Engineer: The target is a HigA family addiction module antidote protein from Paracoccaceae: MLQTLNSPTITEALDPVHPGEVLAEEFLAPKGLSAAALARHIGVPANRVSEIVAGRRAITGDTALRLAAAFGTSAEFWMGLQMRWELAVAARRGVGEVGPL

The starting design is a 65-residue minibinder: MAWRRIEIPRADYDEIAARGMFAIVTDPNGTRYEVVGVDEVRDLAYLQDIDTGERVVARAKADDR

The two are predicted to dock like this:
Amino acid sequence: MLQTLNSPTITEALDPVHPGEVLAEEFLAPKGLSAAALARHIGVPANRVSEIVAGRRAITGDTALRLAAAFGTSAEFWMGLQMRWELAVAARRGVGEVGPL
Amino acid sequence: MAWRRIEIPRADYDEIAARGMFAIVTDPNGTRYEVVGVDEVRDLAYLQDIDTGERVVARAKADDR
């Protein structure tokens, strides 16, 4: 049985997962598909996909919809990965002391 | 980095999907994972071991109820 802690415990994990890593390793690599080929297929500039794969570019809603169509995922899958990444990075950096209003 | 693949019971997958990202789940061996993503179309849960960073993708068993 799994035990779930509903705490928003975003740990300072050694290596938070960027959505581009998932795209490259779980979607592109199994199909033998390059970033450039994917970019052509989904109708975006070639560097958009390559920069996402490299971890330098965020997945936007537009890109998430295109990836969902191409790979048969939900768009929410991609946006969720991006959201978690952004929160993990911001939490590691810290935002100082912000109390409740 | 490569994702280790495992299969899990449907009920365990459903619990992970219901909790969503940021949830901490523990396997029977005591290993703790954070849910980093859930693909509800393919019934895949993307997990990261919070102690080692290991990437694991858990597939719900395909058996349909």

How does it sit?

Analyst: All structures and binding effects here are predictions, not experimental findings. The binder's W3, R5 and R55 meet an acidic stretch of the target around E21, E25 and E26. Binder M21, F22, E34 and V36 gather around the target helix carrying R84, while binder D39 and Y46 rest against target F77.

Engineer: Say whether R to W at position 5 of the binder, with V to I at position 36, raises binding.

Analyst: It doesn't; predicted binding is flat. W5 trades a salt bridge with target E26 for a hydrogen bond and packing, and the larger I36 reaches target V17 as well as R84. Gains and losses may cancel. The start remains the working design.

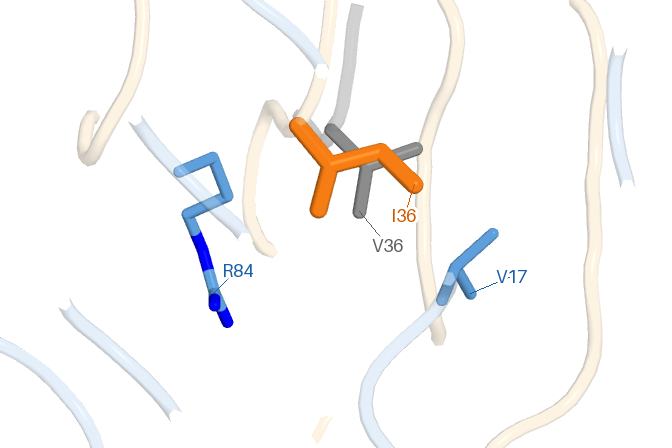
V to I at position 36 beside target V17 and R84, with the old side chain gray, the new one orange and target residues blue. In every panel, a dashed line is a polar contact in that particular model; the text follows the consensus of the predictions, so the two can differ.

Engineer: How would you categorise I to Y at position 24 with V to Y at position 57?

Analyst: Affinity-reducing, by prediction. Y24 keeps its backbone pairing with target L5, but its side chain lies against target S7 instead. Y57 meets target E26, while binder R5 loses its salt bridge there, which may contribute.

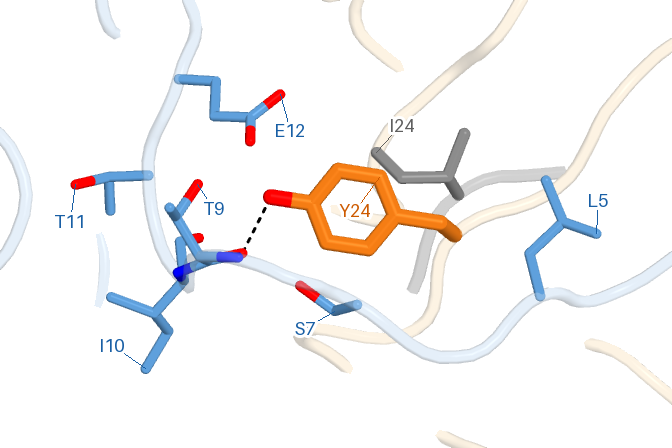
I to Y at position 24, with target L5 and S7.

Engineer: Would M to H at position 1 with R to H at position 5 mature affinity?

Analyst: Yes, predicted affinity improves, and this becomes the working design. H1 only grazes target E25, where M1 made a backbone hydrogen bond, and H5 swaps the salt bridge to target E26 for a hydrogen bond. The pose shifts and binder R55 gains a salt bridge with target E25, so the benefit may be indirect.

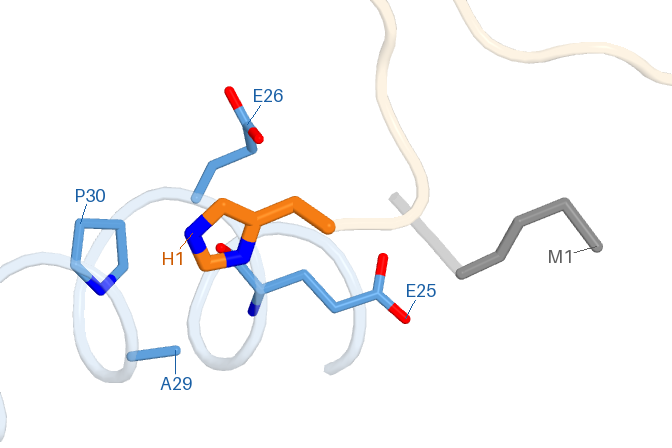
M to H at position 1 near target E25 and E26, with the old binder laid onto the new pose.

Engineer: Does G to W at position 37 with Y to R at position 46 favour binding or disfavour it?

Analyst: It strongly disfavours predicted binding. G37 sat just within reach of target L81, and Y46 lay against target V22, E26 and F77. No reliable pose emerges afterwards, so crowding at 37 and lost aromatic packing at 46 are only plausible causes.

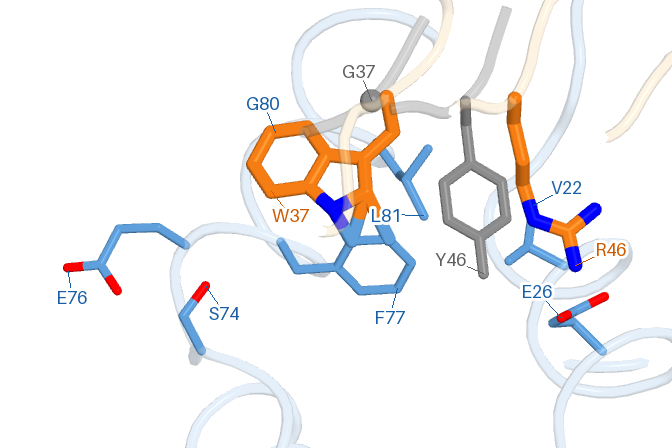
G to W at position 37 and Y to R at position 46, with target V22, E26, F77 and L81.

Engineer: Does E to A at position 15 with G to S at position 37 improve recognition of the target?

Analyst: Yes, modelled recognition improves, and both replacements are kept. Position 15 has no stable contact either way. S37 nestles against target F77 and L81 and hydrogen-bonds to the F77 backbone, while binder D39 and Y46 gain hydrogen bonds to target S74 and E26, respectively. A small hydroxyl seems to fit here, though its effect isn't isolated.

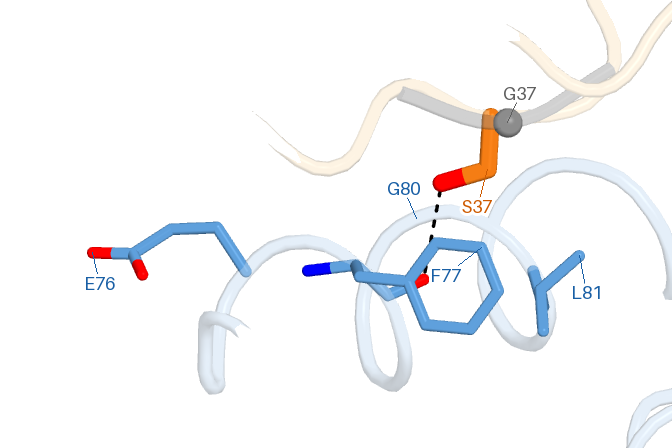
G to S at position 37, with target F77 and L81.

Engineer: Say whether M to V at position 21 with I to V at position 50 raises binding.

Analyst: It does in the predictions, and both join the working design. V21 covers target G80, M83 and R84 as methionine did, perhaps with less flexibility to lose. V50 now brushes target T11 and L14, and binder Q48 gains a hydrogen bond to target R84. Either replacement could be responsible.

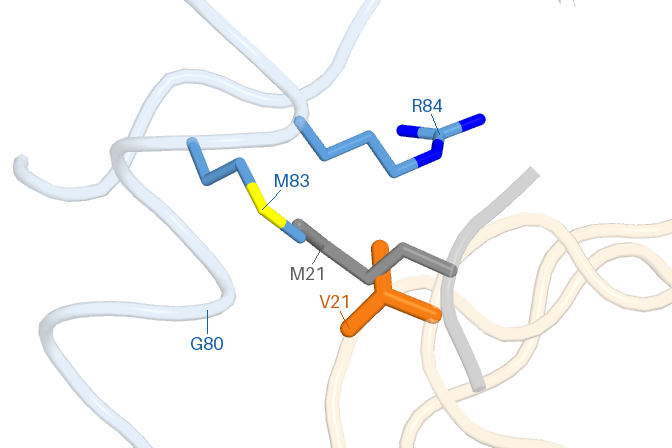
M to V at position 21, with target G80, M83 and R84.

Engineer: Categorise S to L at position 37 with Q to F at position 48.

Analyst: Sharply affinity-reducing, as computed, with no dependable pose. Neither new side chain can supply the old hydrogen bonds, from S37 to target F77 and from Q48 to target D15 and R84. Their bulk may also interfere.

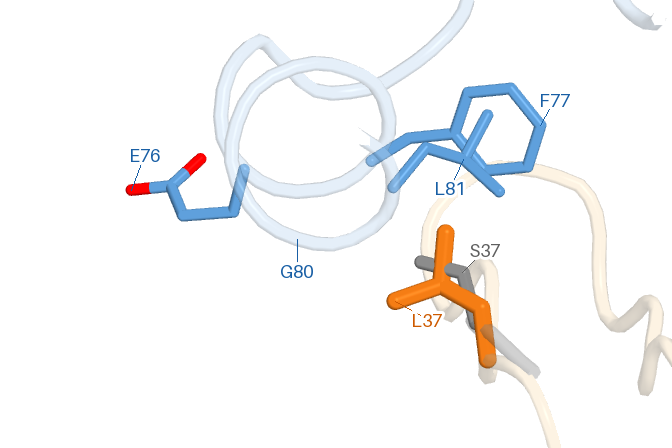
S to L at position 37, with target F77, G80 and L81.

Engineer: Would D to L at both positions 39 and 49 count as affinity-maturing?

Analyst: No, it greatly erodes predicted affinity. L39 still touches target T73 and F77 but loses aspartate's hydrogen bonds to target S74, and binder V41 and R42 lose packing nearby. Position 49 stays peripheral, so I suspect the lost polar anchor at 39.

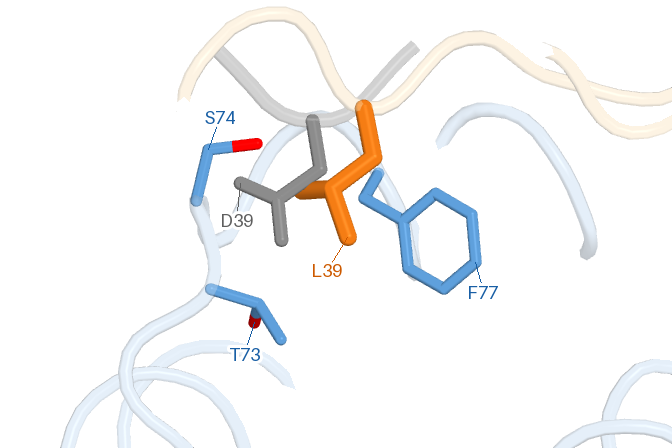
D to L at position 39, with target T73, S74 and F77.

Engineer: Does E to R at position 34 with V to A at position 57 favour binding or disfavour it?

Analyst: The prediction heavily disfavours it. E34 formed a salt bridge with target R84. R34 hydrogen-bonds to target T11 but puts a positive charge beside that arginine, and binder V21 and F22 lose their packing against it. Repulsion is a likely cause, as position 57 remains marginal.

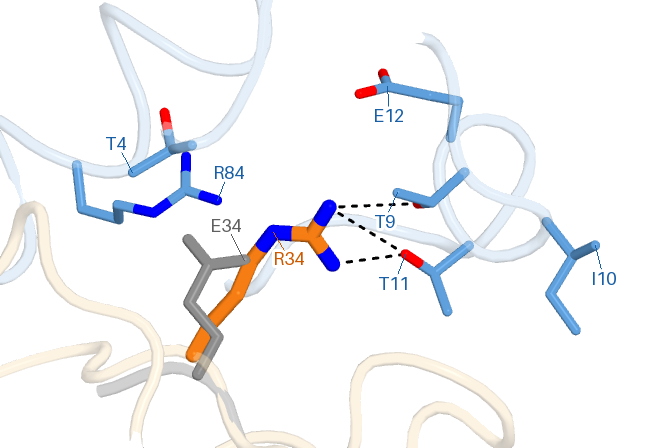
E to R at position 34, with target T11 and R84.

Engineer: Does F to H at position 22 with R to Y at position 42 confer better recognition?

Analyst: No, predicted recognition is far worse. Of target I10, R84 and L87, the more polar H22 retains only L87. Y42 gives up target F27 for G72 and a hydrogen bond to the F71 backbone, and binder Y46 loses target E26. Any of these losses could matter.

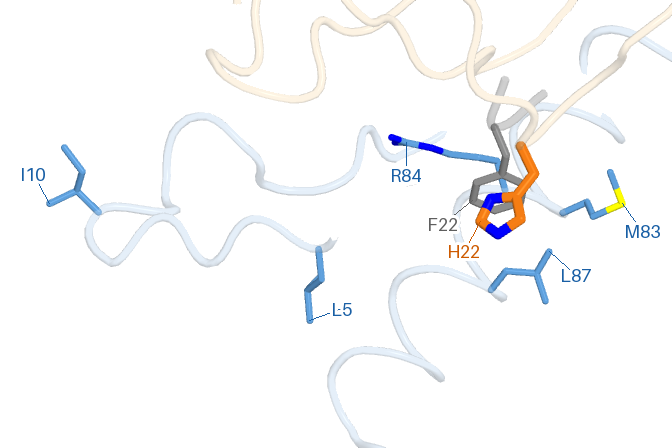
F to H at position 22, with target I10, R84 and L87.

Engineer: Say whether R to D at position 42 with Q to E at position 48 raises binding.

Analyst: It doesn't; it lowers predicted binding. E48 gains a salt bridge with target R84 but loses the hydrogen bond to target D15's backbone, perhaps because glutamate lacks glutamine's donor group. The shorter D42 no longer rests against target F27 and T73.

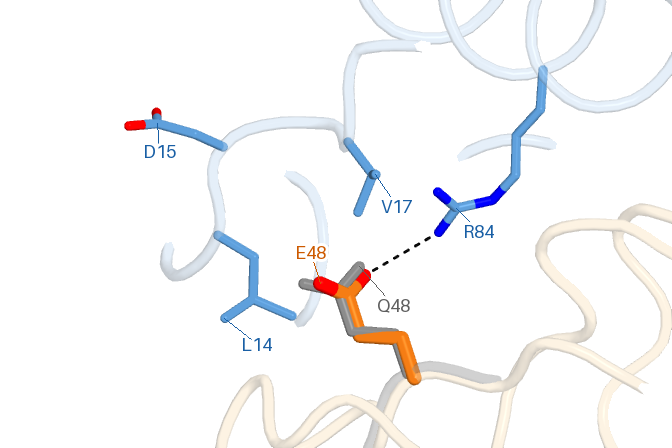
Q to E at position 48, with target D15 and R84.

Engineer: Categorise V to L at position 21 with F to G at position 22.

Analyst: Affinity-neutral, as modelled, so neither is kept. L21 holds valine's contacts, while G22 surrenders the ring's packing against target I10, R84 and L87. Leucine might compensate, but the contacts don't explain why that loss is tolerated.

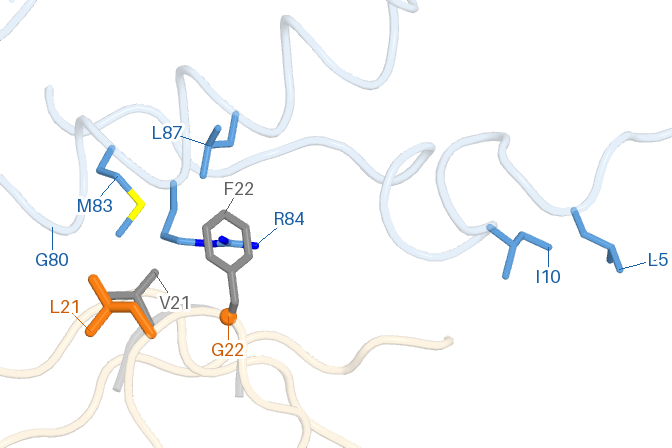
V to L at position 21 and F to G at position 22, with target I10, M83, R84 and L87.

Engineer: Would F to Y at position 22 with E to L at position 40 mature affinity?

Analyst: No, expected affinity falls. Y22 keeps phenylalanine's contacts and adds target T11, while position 40 skims target S74 before and after. The contacts offer no clear reason.

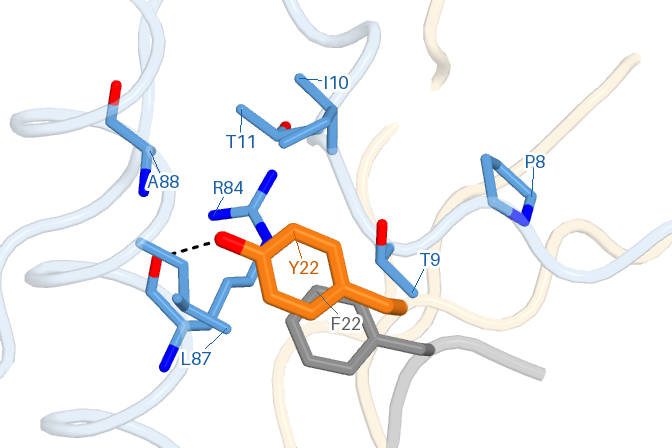
F to Y at position 22, with target I10, T11, R84 and L87.

Engineer: Does R to F at position 19 with V to L at position 57 favour binding or disfavour it?

Analyst: It strongly disfavours computed binding. F19 settles against target T4, where R19 only grazed target L5, and position 57 still hardly meets target E26. Elsewhere, binder W3 and H5 lose their hydrogen bonds to target E25 and E26, suggesting an indirect cost.

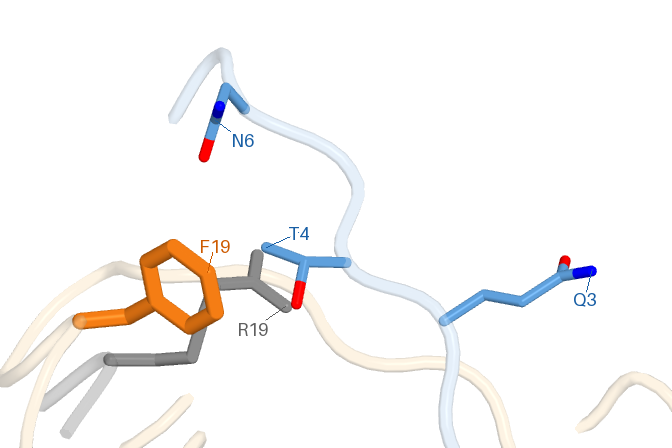
R to F at position 19, with target Q3, T4 and N6.

Engineer: Does V to I at position 50 with R to Y at position 55 improve recognition?

Analyst: No, recognition is predicted to worsen. Y55 stays against target V17 but, being uncharged, cannot keep the salt bridges to target E21 and E25. That seems the likelier cause, since position 50 makes only glancing contact.

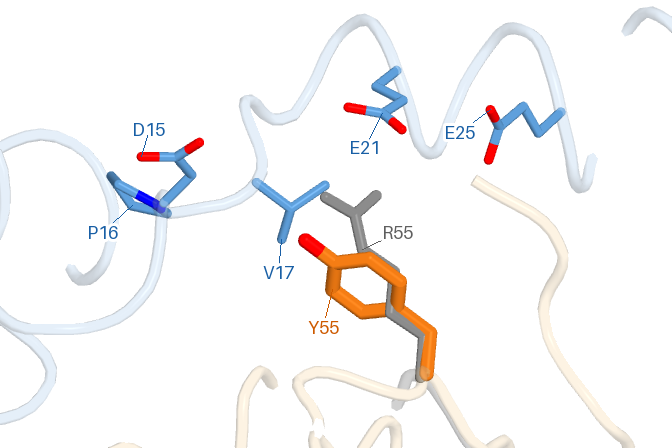
R to Y at position 55, with target V17, E21 and E25.

Engineer: Say whether R to S at position 42 with Q to L at position 48 raises binding.

Analyst: It doesn't; modelled binding drops. The pose shifts, and L48 exchanges hydrogen bonds to target D15 and R84 for packing against target L14 and V17. S42 loses target F27 and T73. The new hydrophobic contact apparently cannot cover the losses.

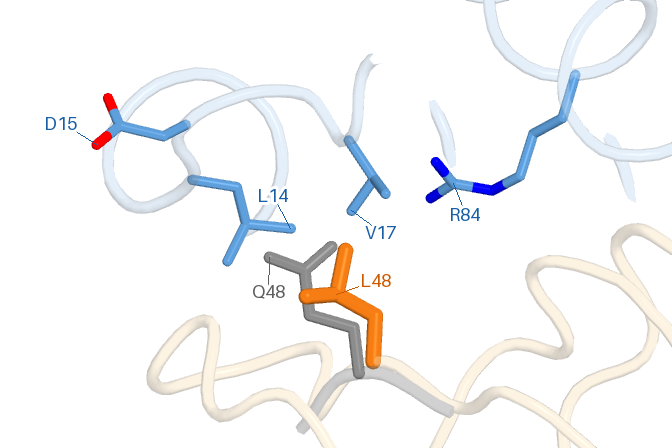
Q to L at position 48, with target L14, D15, V17 and R84.

Engineer: Categorise R to N at position 19 with G to H at position 20.

Analyst: Affinity-reducing, in the prediction. Neither position engages the target much before or after, but neighbouring binder V21 loses target G80, M83 and R84. Replacing a flexible glycine may reshape that loop.

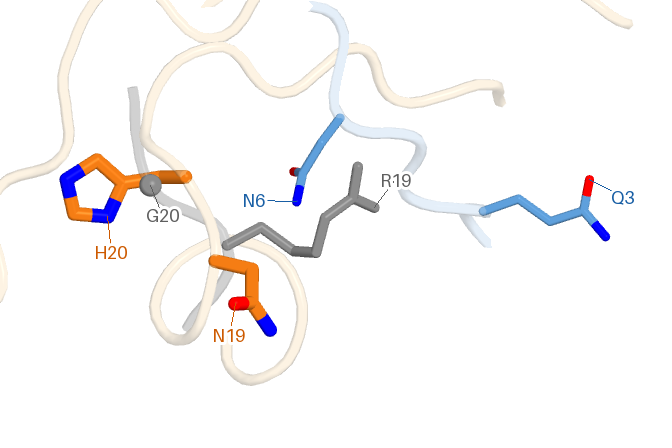
R to N at position 19 and G to H at position 20, with target Q3 and N6.

Engineer: Would D to A at position 51 with V to N at position 57 be affinity-maturing?

Analyst: No, predicted affinity stays flat. Position 51 has no lasting contact either way. N57 turns a faint touch of target E26 into a hydrogen bond, which may only repay the cost of displacing water.

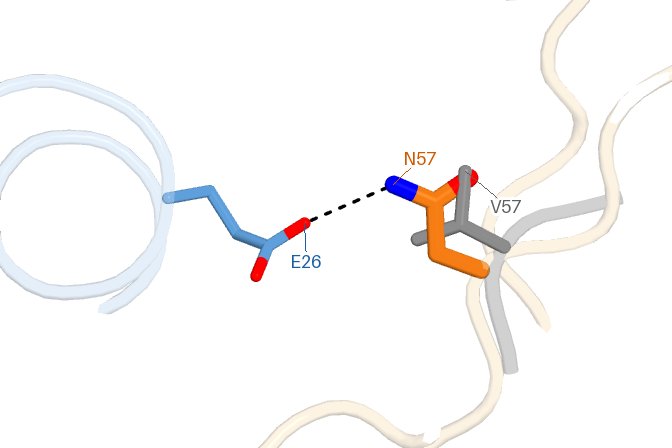
V to N at position 57, with target E26.

Engineer: Which design comes out best overall?

Analyst: The working design carrying H1, H5, A15, V21, S37 and V50. It is predicted to bind far better than the start, with a confidently modelled interface: HAWRHIEIPRADYDAIAARGVFAIVTDPNGTRYEVVSVDEVRDLAYLQDVDTGERVVARAKADDR

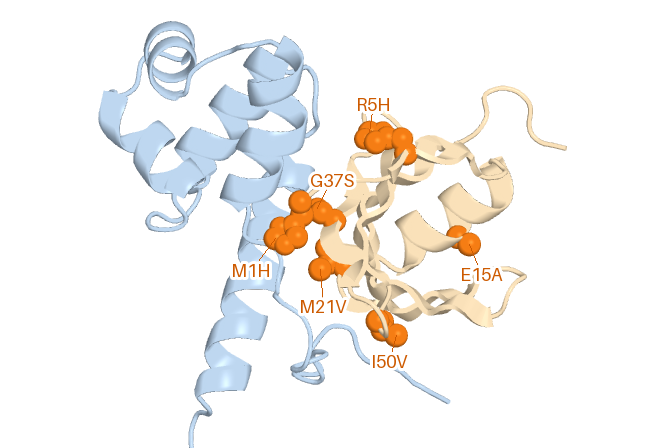
The final complex, with the target pale blue, the binder pale orange and side chains that differ from the start as orange spheres.

Engineer: What does this target want from a binder?

Analyst: Replacements come in pairs, so individual preferences are inferences. The predictions favour complementary charges: binder E34 facing target R84, and binder R55 facing target E21 and E25. They also favour well-placed hydrogen bonds, from a small S37 to target F77's backbone, D39 to target S74, and Q48 to target D15 and R84. The binder's aromatic W3 and Y46 cover target V22 and E26, with binder H5 bonding to the latter. A compact binder V21 fits the target's R84 helix, and the long binder R42 reaches target F27 and T73.

On the binder, the predictions argue against bulk at 37, positive charge at 34, losing the charge at 55, short side chains at 42, and hydrophobic replacements at 39 or 48. Position 22 is less settled: designs with histidine or tyrosine fare worse than with phenylalanine, yet glycine is tolerated alongside L21.